# An antibody Fv against a GIY-YIG domain, one mutant at a time

Target, a GIY-YIG domain-containing protein from Bacteria candidate phyla: MPSNTTSRVFFYIYILRSLTDGKNYIGYTNNLKRRIKEHEHGLSFSTKFRLPFKLIYFEGCLSEQDAKRREQYLKTTQGRRFTGLRLLEYQRQSAFGTGS

Starting antibody Fv: VH: EVKLHQSGAELVNPGASVKISCKAPGYNIIYTFMEWVKQRPGHGLEWIGEILLKFGFTNYNEKFKDKATFTADTSSNTAYMQLSSLTSDDSAVYYCAKNGYDYWGQGTTVTVSS VL: DIELTQSPSSMYASLGERVTITCKASQDIRNYLNWFQQKPGKSPKTLIYHADKLADGVPSRFSGSGSGQDYSLIISSLEFEDMGIYYCLQDYNTSDTFGGGTKLELK

Here is the predicted structure of the unmutated complex.
């Protein structure tokens, strides 16, 4: 998105949960609604065959490089451990319910 | 196909407020954005803004940020738009639509009496 | 904001005719352009998403093309049920914008 008015743009790191395989997908974007739509319409090869998804987490920051670094971290073993603890109650509620 | 259901037509006095509902079926649709759109005769379609239903995260078109307020009731999978300080310019059909505009509500006609 | 200029604002066409409606954006929108049909008294219906992807249930006589700033909706052979108003919409940035509409009437 072009902006000559010096508006700040948030960059979002987000986590989708696949309802097909029960696994997470982690990405970043500066336009959350557009990116979710792209996934739902099968326009992302990495998620095309894992549809449908639901958005379970996002966070934002003002630096694209910080968002990229955070995305990369969340994809590591340590990052998956962080995610497990950060979403602990959500995951417990899903385990007690009849579905995710 | 999944459809969105909106509340019925409203006839209201100038200066009043109105609250339009949009019911989103299924859990998958509530994890995406719901768009709100205004249509006046002769003015085409205008995007009012959006809400991410489950999280309550909102974005407003600057033109409407003092006119429209979005809320949601996640237990009933329902989005709401409240329009305040109504004038004749607010007389229109208002739509909700799922992110990507794959599904639209049937529209809610608001008529502000003069 | 990104402006969309839709042309023509209205037109008449005959059954079986090829119809082209255009939408010009004020900047590159990278194929984040959608087309809608609205019949009198009805809500809009999505025809095309992402410039050239046909929405589910839409007849194959509808197609979309274009890139950058210039996009088109094409009806290869006009049918009676195609009468109505057509809108383009960009969802490239966070503030969606609609074109002004094209009213398509039977000649």
């Amino acid at each position: 998105m072009p902006s000559n008015t010096t508006s700040r743009v948030f960059f979002y790191i987000y986590i989708l949960r696949s309802l097909t395989d029960g696994k997470n997908y982690i990405g970043y974007t500066n336009n959350l609604k557009r990116r979710i739509k792209e996934h739902e319409h099968g326009l992302s090869f990495s998620t095309k065959f894992r549809l449908p998804f639901k958005l379970i987490y996002f966070e934002g920051c003002l630096s694209e490089q910080d968002a990229k670094r955070r995305e990369q971290y969340l994809k590591t073993t340590q990052g998956r451990r962080f995610t497990g603890l950060r979403l602990l109650e959500y995951q417990r509620q899903s385990a007690f319910g009849t579905g995710s | 196909e999944v459809k969105l259901h909106q509340s019925g037509a409203e006839l209201v006095n100038p200066g009043a407020s109105v609250k339009i509902s949009c019911k989103a079926p299924g859990y998958n649709i509530i994890y995406t954005f719901m768009e709100w759109v205004k249509q006046r005769p002769g003015h085409g379609l205008e995007w009012i803004g959006e809400i991410l239903l489950k999280f309550g995260f909102t974005n407003y078109n600057e033109k409407f940020k003092d006119k429209a307020t979005f809320t949601a009731d996640t237990s009933s999978n329902t989005a709401y738009m409240q329009l305040s300080s109504l004038t004749s310019d607010d007389s229109a059909v208002y739509y909700c639509a799922k992110n990507g505009y794959d599904y639209w509500g049937q529209g809610t006609t608001v008529t502000v009496s003069s | 904001d990104i402006e969309l200029t839709q042309s023509p604002s209205s037109m008449y066409a005959s059954l079986g005719e090829r119809v082209t409606i255009t939408c010009k954006a004020s900047q590159d929108i990278r194929n984040y352009l959608n087309w809608f049909q609205q019949k009198p008294g009805k809500s809009p219906k999505t025809l095309i998403y992402h410039a050239d992807k046909l929405a589910d249930g839409v007849p194959s006589r509808f197609s979309g093309s274009g890139s950058g700033q210039d996009y088109s909706l094409i009806i290869s052979s006009l049918e009676f049920e195609d009468m109505g108003i057509y809108y383009c919409l960009q969802d490239y940035n966070t503030s969606d914008t609609f074109g002004g509409g094209t009213k398509l009437e039977l000649k």

The site combines a helical stretch, running from L32 to H41 and flanked by loop residues N31 and L43, with a strand surface formed by Y12 and K54 through F58. Target residues have no prefix. Binder residues carry H: or L: for the heavy or light chain, numbered sequentially along each.

Every structure here is computed, and every verdict on binding comes from a predicted interface rather than a measurement.

## The light chain and the helix

Following H:N28T and L:Y92W, how does the binder compare with the starting design?

Prediction: it binds better. H:N28 only grazed L19, and threonine makes no lasting contact. L:W92 keeps the tyrosine's backbone hydrogen bonds to N31 and R34 and adds packing against R34, plausibly because a broad indole suits arginine. L:Y32 also gains packing on K37, and L:T94 a backbone hydrogen bond to K33. Both substitutions carry forward as the running best.

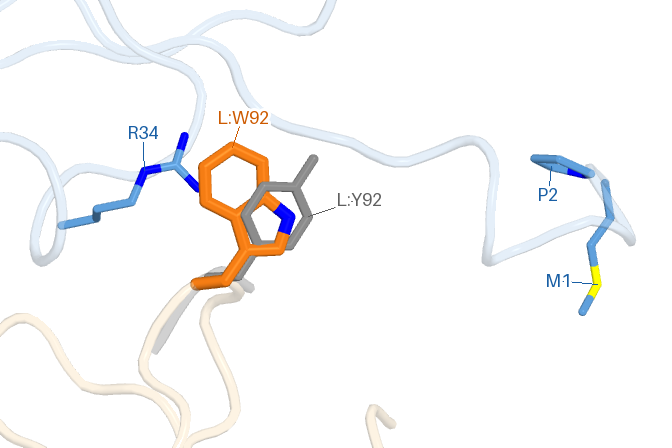
L:Y92W beside M1, P2 and R34, with the old side chain gray, the new one orange and target residues blue. Here and below, any dashes link polar atoms that lie close in one sampled model; the description keeps to bonds found in a majority of the models.

How would binding shift if the binder took on L:Y49R and L:T94A?

Prediction: it would likely weaken sharply. Arginine still packs on H41, but alanine loses the backbone hydrogen bond to K33 and only brushes N31 and K33. The H:K98 salt bridge to E40 and the H:N99 hydrogen bond to K33 also go. Added positive charge may sit badly against this basic helix, though either substitution could be responsible.

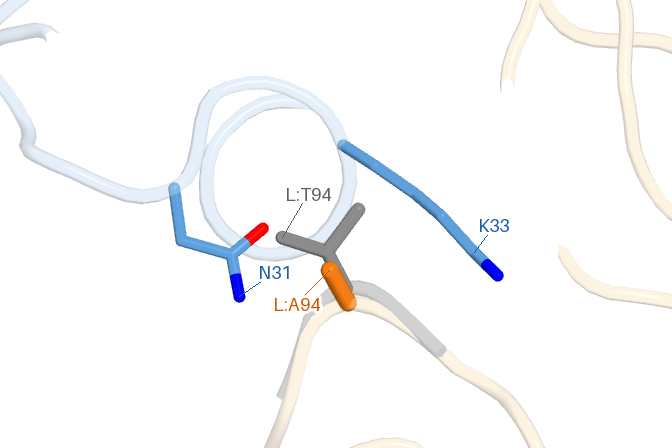
L:T94A with N31 and K33.

Quick check on H:D102T and L:D96E: gain, loss, or wash?

Prediction: a large loss. Threonine gives up the aspartate's hydrogen bond to H41. The longer L:E96 keeps its salt bridge to K33 and reaches K37 too, while H:E35 switches from K33 to K37 and H:F33 slips off L32 and I36. The new salt bridges apparently cannot make up for what is lost.

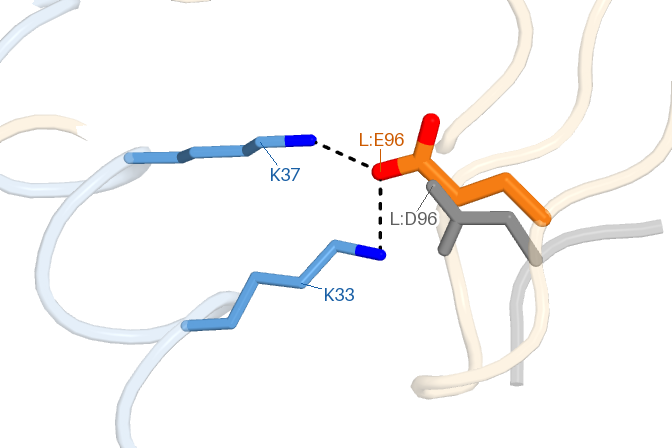
L:D96E with K33 and K37.

Is H:Y31V with L:Y49L a neutral change?

Prediction: yes, roughly neutral. Valine loses the tyrosine's packing on K54, and leucine only skims H41, but H:T32 picks up I36 and L55. Neither tyrosine seems essential, although the new packing may mask a cost. The running best stays.

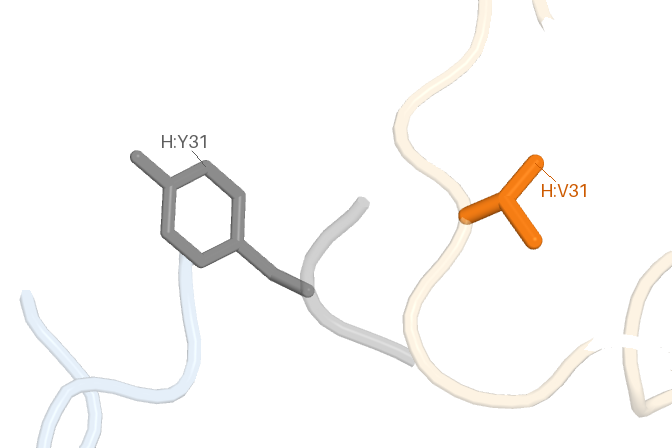
H:Y31V, with the old binder laid onto the new pose and no target residue near enough to draw.

## Around K33

Following H:E50V and L:Y32K, how does the binder compare with the running best?

Prediction: it binds worse. Valine still touches K33 but cannot form the glutamate's salt bridge. L:Y32 lay against R34, K37 and E38, hydrogen bonding to E38. Lysine makes a salt bridge there instead, but puts positive charge beside R34, which also loses its packing with L:W92. Both substitutions could be worsening the charge match.

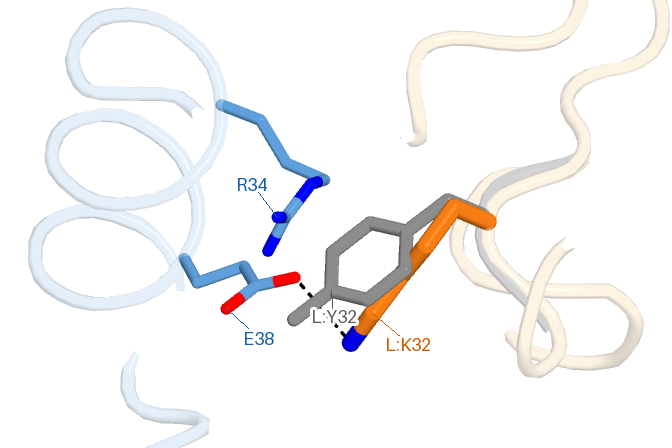
L:Y32K with R34 and E38, the old binder laid onto the new pose.

What would H:E50D and H:D102T do to binding?

Prediction: it would likely weaken. The shorter aspartate preserves both packing and the salt bridge with K33, while threonine again loses the hydrogen bond to H41. H:F33 also leaves L32 and I36, as it did in the earlier H:D102T mutant. That recurrence casts suspicion on the threonine without isolating it.

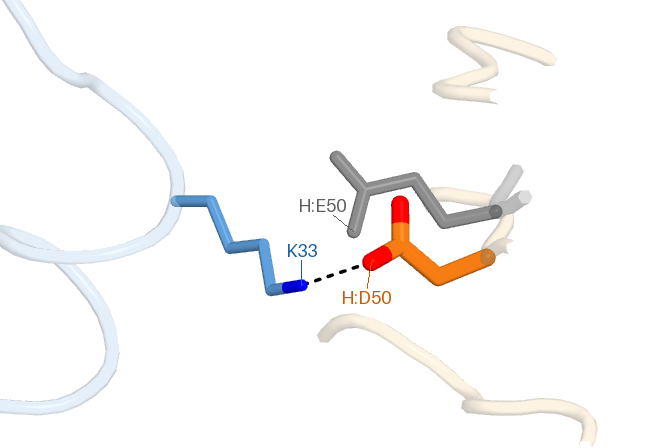
H:E50D with K33.

H:E35F and L:T94V: gain, loss, or wash?

Prediction: a wash. Phenylalanine replaces a salt bridge to K33 with packing, perhaps affordable because H:E50 and L:D96 still pair with that lysine. Valine, branched like threonine, keeps the backbone hydrogen bond to K33 that alanine lost, suggesting shape matters more here than the hydroxyl. Neither is kept.

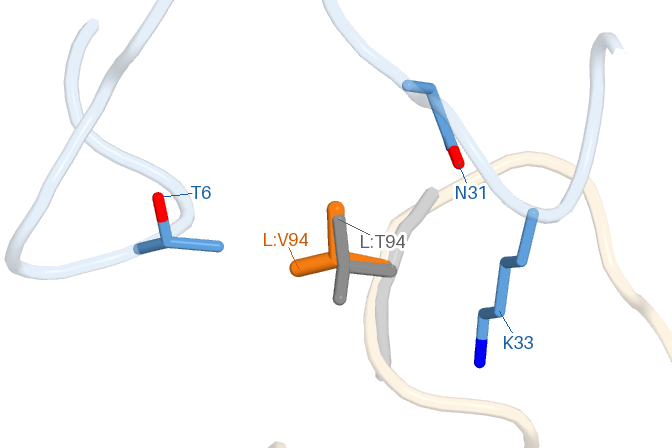
L:T94V with T6, N31 and K33.

## The hydrophobic patch and CDR-H3

Does H:T28S with H:F57M leave binding unchanged?

Prediction: no, it is detrimental. Neither residue at H:28 holds a steady contact, and methionine packs on Y12 and F58 as phenylalanine did. However, H:F55 loses Y57, L:Y32 loses K37, and L:T94 loses its hydrogen bond. A flexible chain may brace this aromatic patch less well than a phenyl ring.

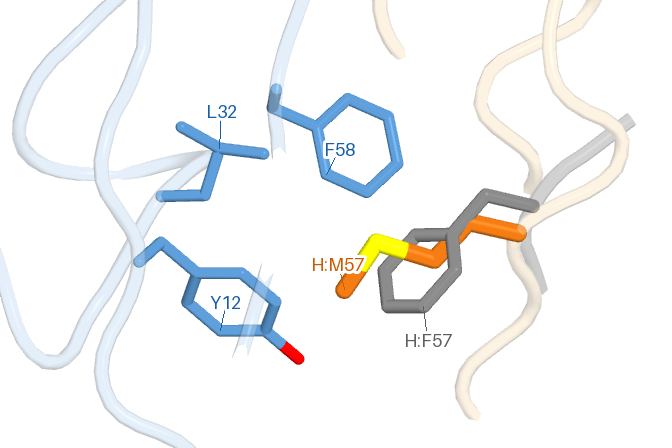
H:F57M with Y12, L32 and F58.

Following H:Y31L and H:F33Q, how does the binder measure up to the running best?

Prediction: it binds far worse. No reliable pose emerges, so the new contacts are unknown. H:Y31 rested on K54, and H:F33 on L32, K33 and I36. Since H:Y31V was tolerated, putting polar glutamine against that greasy surface is the likelier problem.

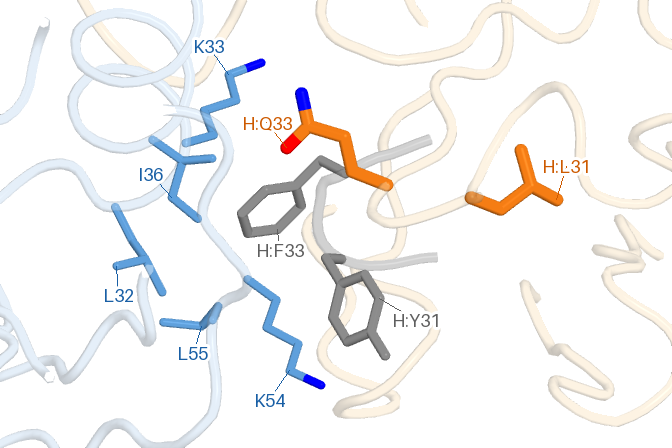
H:Y31L and H:F33Q laid onto the earlier design's pose, with L32, K33, I36, K54 and L55.

How would binding shift with H:D102A and L:H50G?

Prediction: it would likely weaken greatly. The binder can no longer be placed with confidence. Alanine cannot supply the side-chain hydrogen bond to H41, and glycine removes the ring that lay on L43. Together they probably leave this end of the helix poorly held.

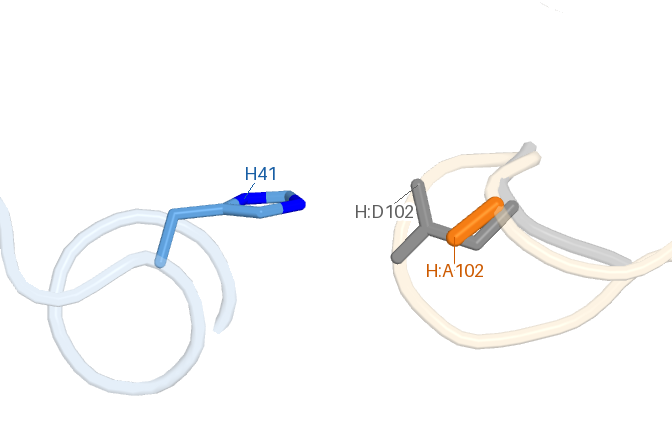
H:D102A with H41.

Gain, loss, or wash for H:F33E and H:G100W?

Prediction: a heavy loss, again with an uncertain pose. Glutamate might seem a partner for K33, but it replaces a ring that also covered hydrophobic L32 and I36. H:G100 only just reached K37, and there may be no room for tryptophan in its place.

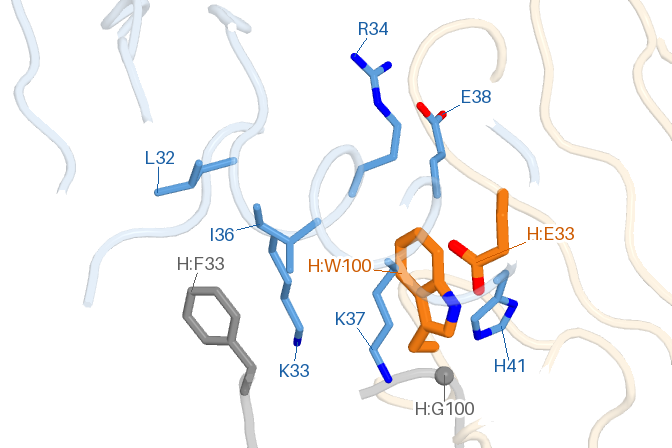
H:G100W and H:F33E with L32, K33, R34, I36, K37, E38 and H41.

Is H:F57W with L:Y49K neutral for binding?

Prediction: no, it is strongly detrimental. Tryptophan retains Y12 and F58, but lysine makes only glancing contact with H41. H:F33 loses I36, H:F55 loses Y57, and the H:K98 salt bridge to E40 breaks. That bridge also broke in the L:Y49R mutant, hinting that positive charge at L:49 is disruptive, though the larger ring may contribute.

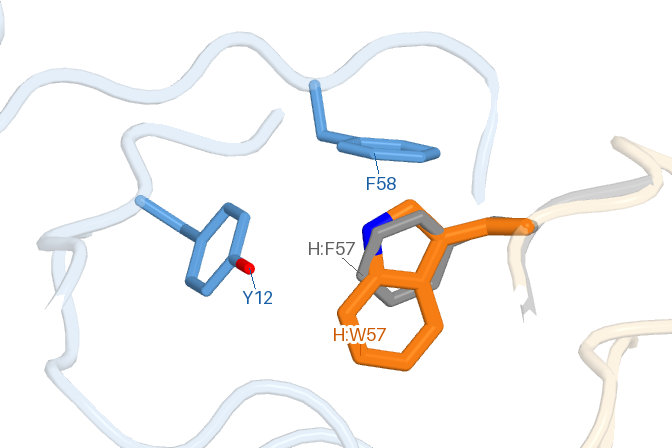
H:F57W with Y12 and F58.

## The acids facing K33 and K37

Following H:E35L and L:S95H, how does the binder compare with the running best?

Prediction: it binds better. Leucine gives up the salt bridge and hardly meets K33, while neither serine nor histidine at L:95 has a steady target contact. Elsewhere, H:T32 gains a hydrogen bond to E40, H:D102 packs on H41, and L:T94 trades its K33 hydrogen bond for packing on N31. The substituted residues' own contacts do not explain the gain, which may be indirect. This pair joins the running best.

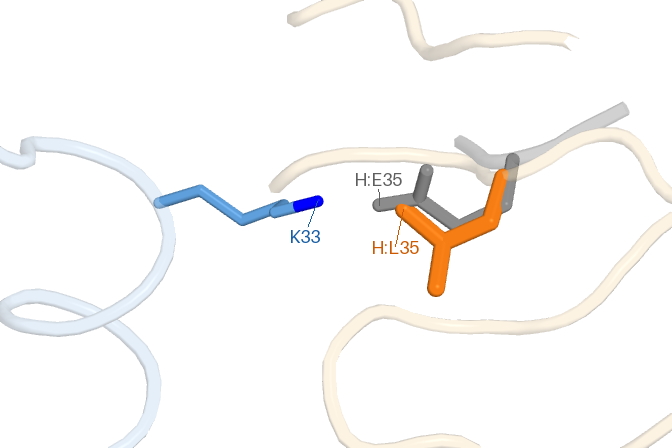
H:E35L with K33.

How would binding respond to H:E50T and L:D96A?

Prediction: it would likely weaken dramatically, and no trustworthy pose is found. With H:E35 already replaced, these were the remaining salt-bridge partners of K33. Removing both probably leaves its charge uncompensated within the interface.

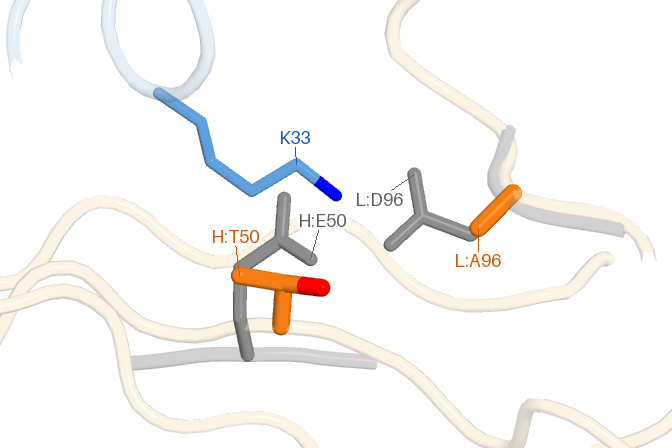
H:E50T and L:D96A laid onto the earlier design's pose, with K33.

Quick check on H:L52S and L:D91G: gain, loss, or wash?

Prediction: a large loss, with the binder's placement unresolved. H:L52 packed on L55 and F58, which small, polar serine is ill suited to cover. Glycine removes the side chain that packed against K37 and formed a salt bridge with it. Either loss could account for the result.

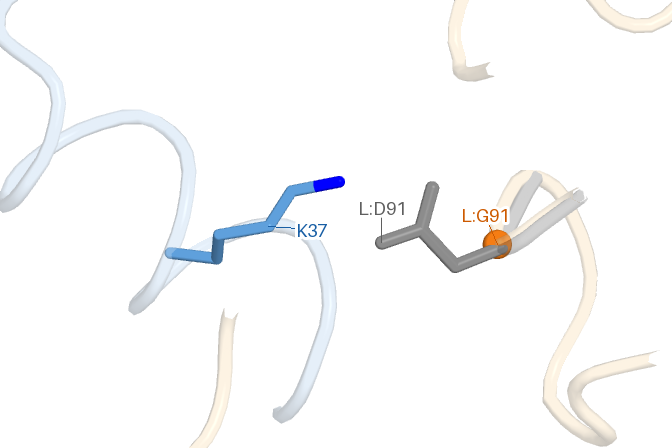
L:D91G laid onto the earlier design's pose, with K37.

## What this target wants

The best design carries H:N28T, H:E35L, L:Y92W and L:S95H. It is predicted to bind far better than the start, with moderate confidence in the modelled interface.

Final sequence: VH: EVKLHQSGAELVNPGASVKISCKAPGYTIIYTFMLWVKQRPGHGLEWIGEILLKFGFTNYNEKFKDKATFTADTSSNTAYMQLSSLTSDDSAVYYCAKNGYDYWGQGTTVTVSS VL: DIELTQSPSSMYASLGERVTITCKASQDIRNYLNWFQQKPGKSPKTLIYHADKLADGVPSRFSGSGSGQDYSLIISSLEFEDMGIYYCLQDWNTHDTFGGGTKLELK

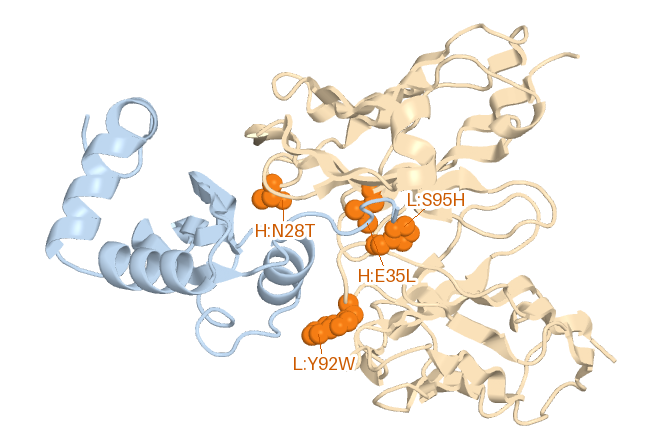
The whole final complex, with the target pale blue, the binder pale orange and side chains that differ from the start as orange spheres.

Because substitutions came in pairs, advice on any single position is an inference. Along the helix, the predictions favor acids at H:50 and L:96 for K33, and aspartates at L:91 for K37 and H:102 for H41. H:35 can be hydrophobic instead of acidic. Around R34, they favor tyrosine at L:32 and tryptophan at L:92, with a branched side chain nearby at L:94.

On the nonpolar side, they favor phenylalanine at H:33 against L32 and I36, and H:L52, H:F55 and H:F57 over the strands.

They count against positive charge at L:32 or L:49, polar replacements at H:33 or H:52, bulk at H:100, and stripping K33 or K37 of its acidic partners.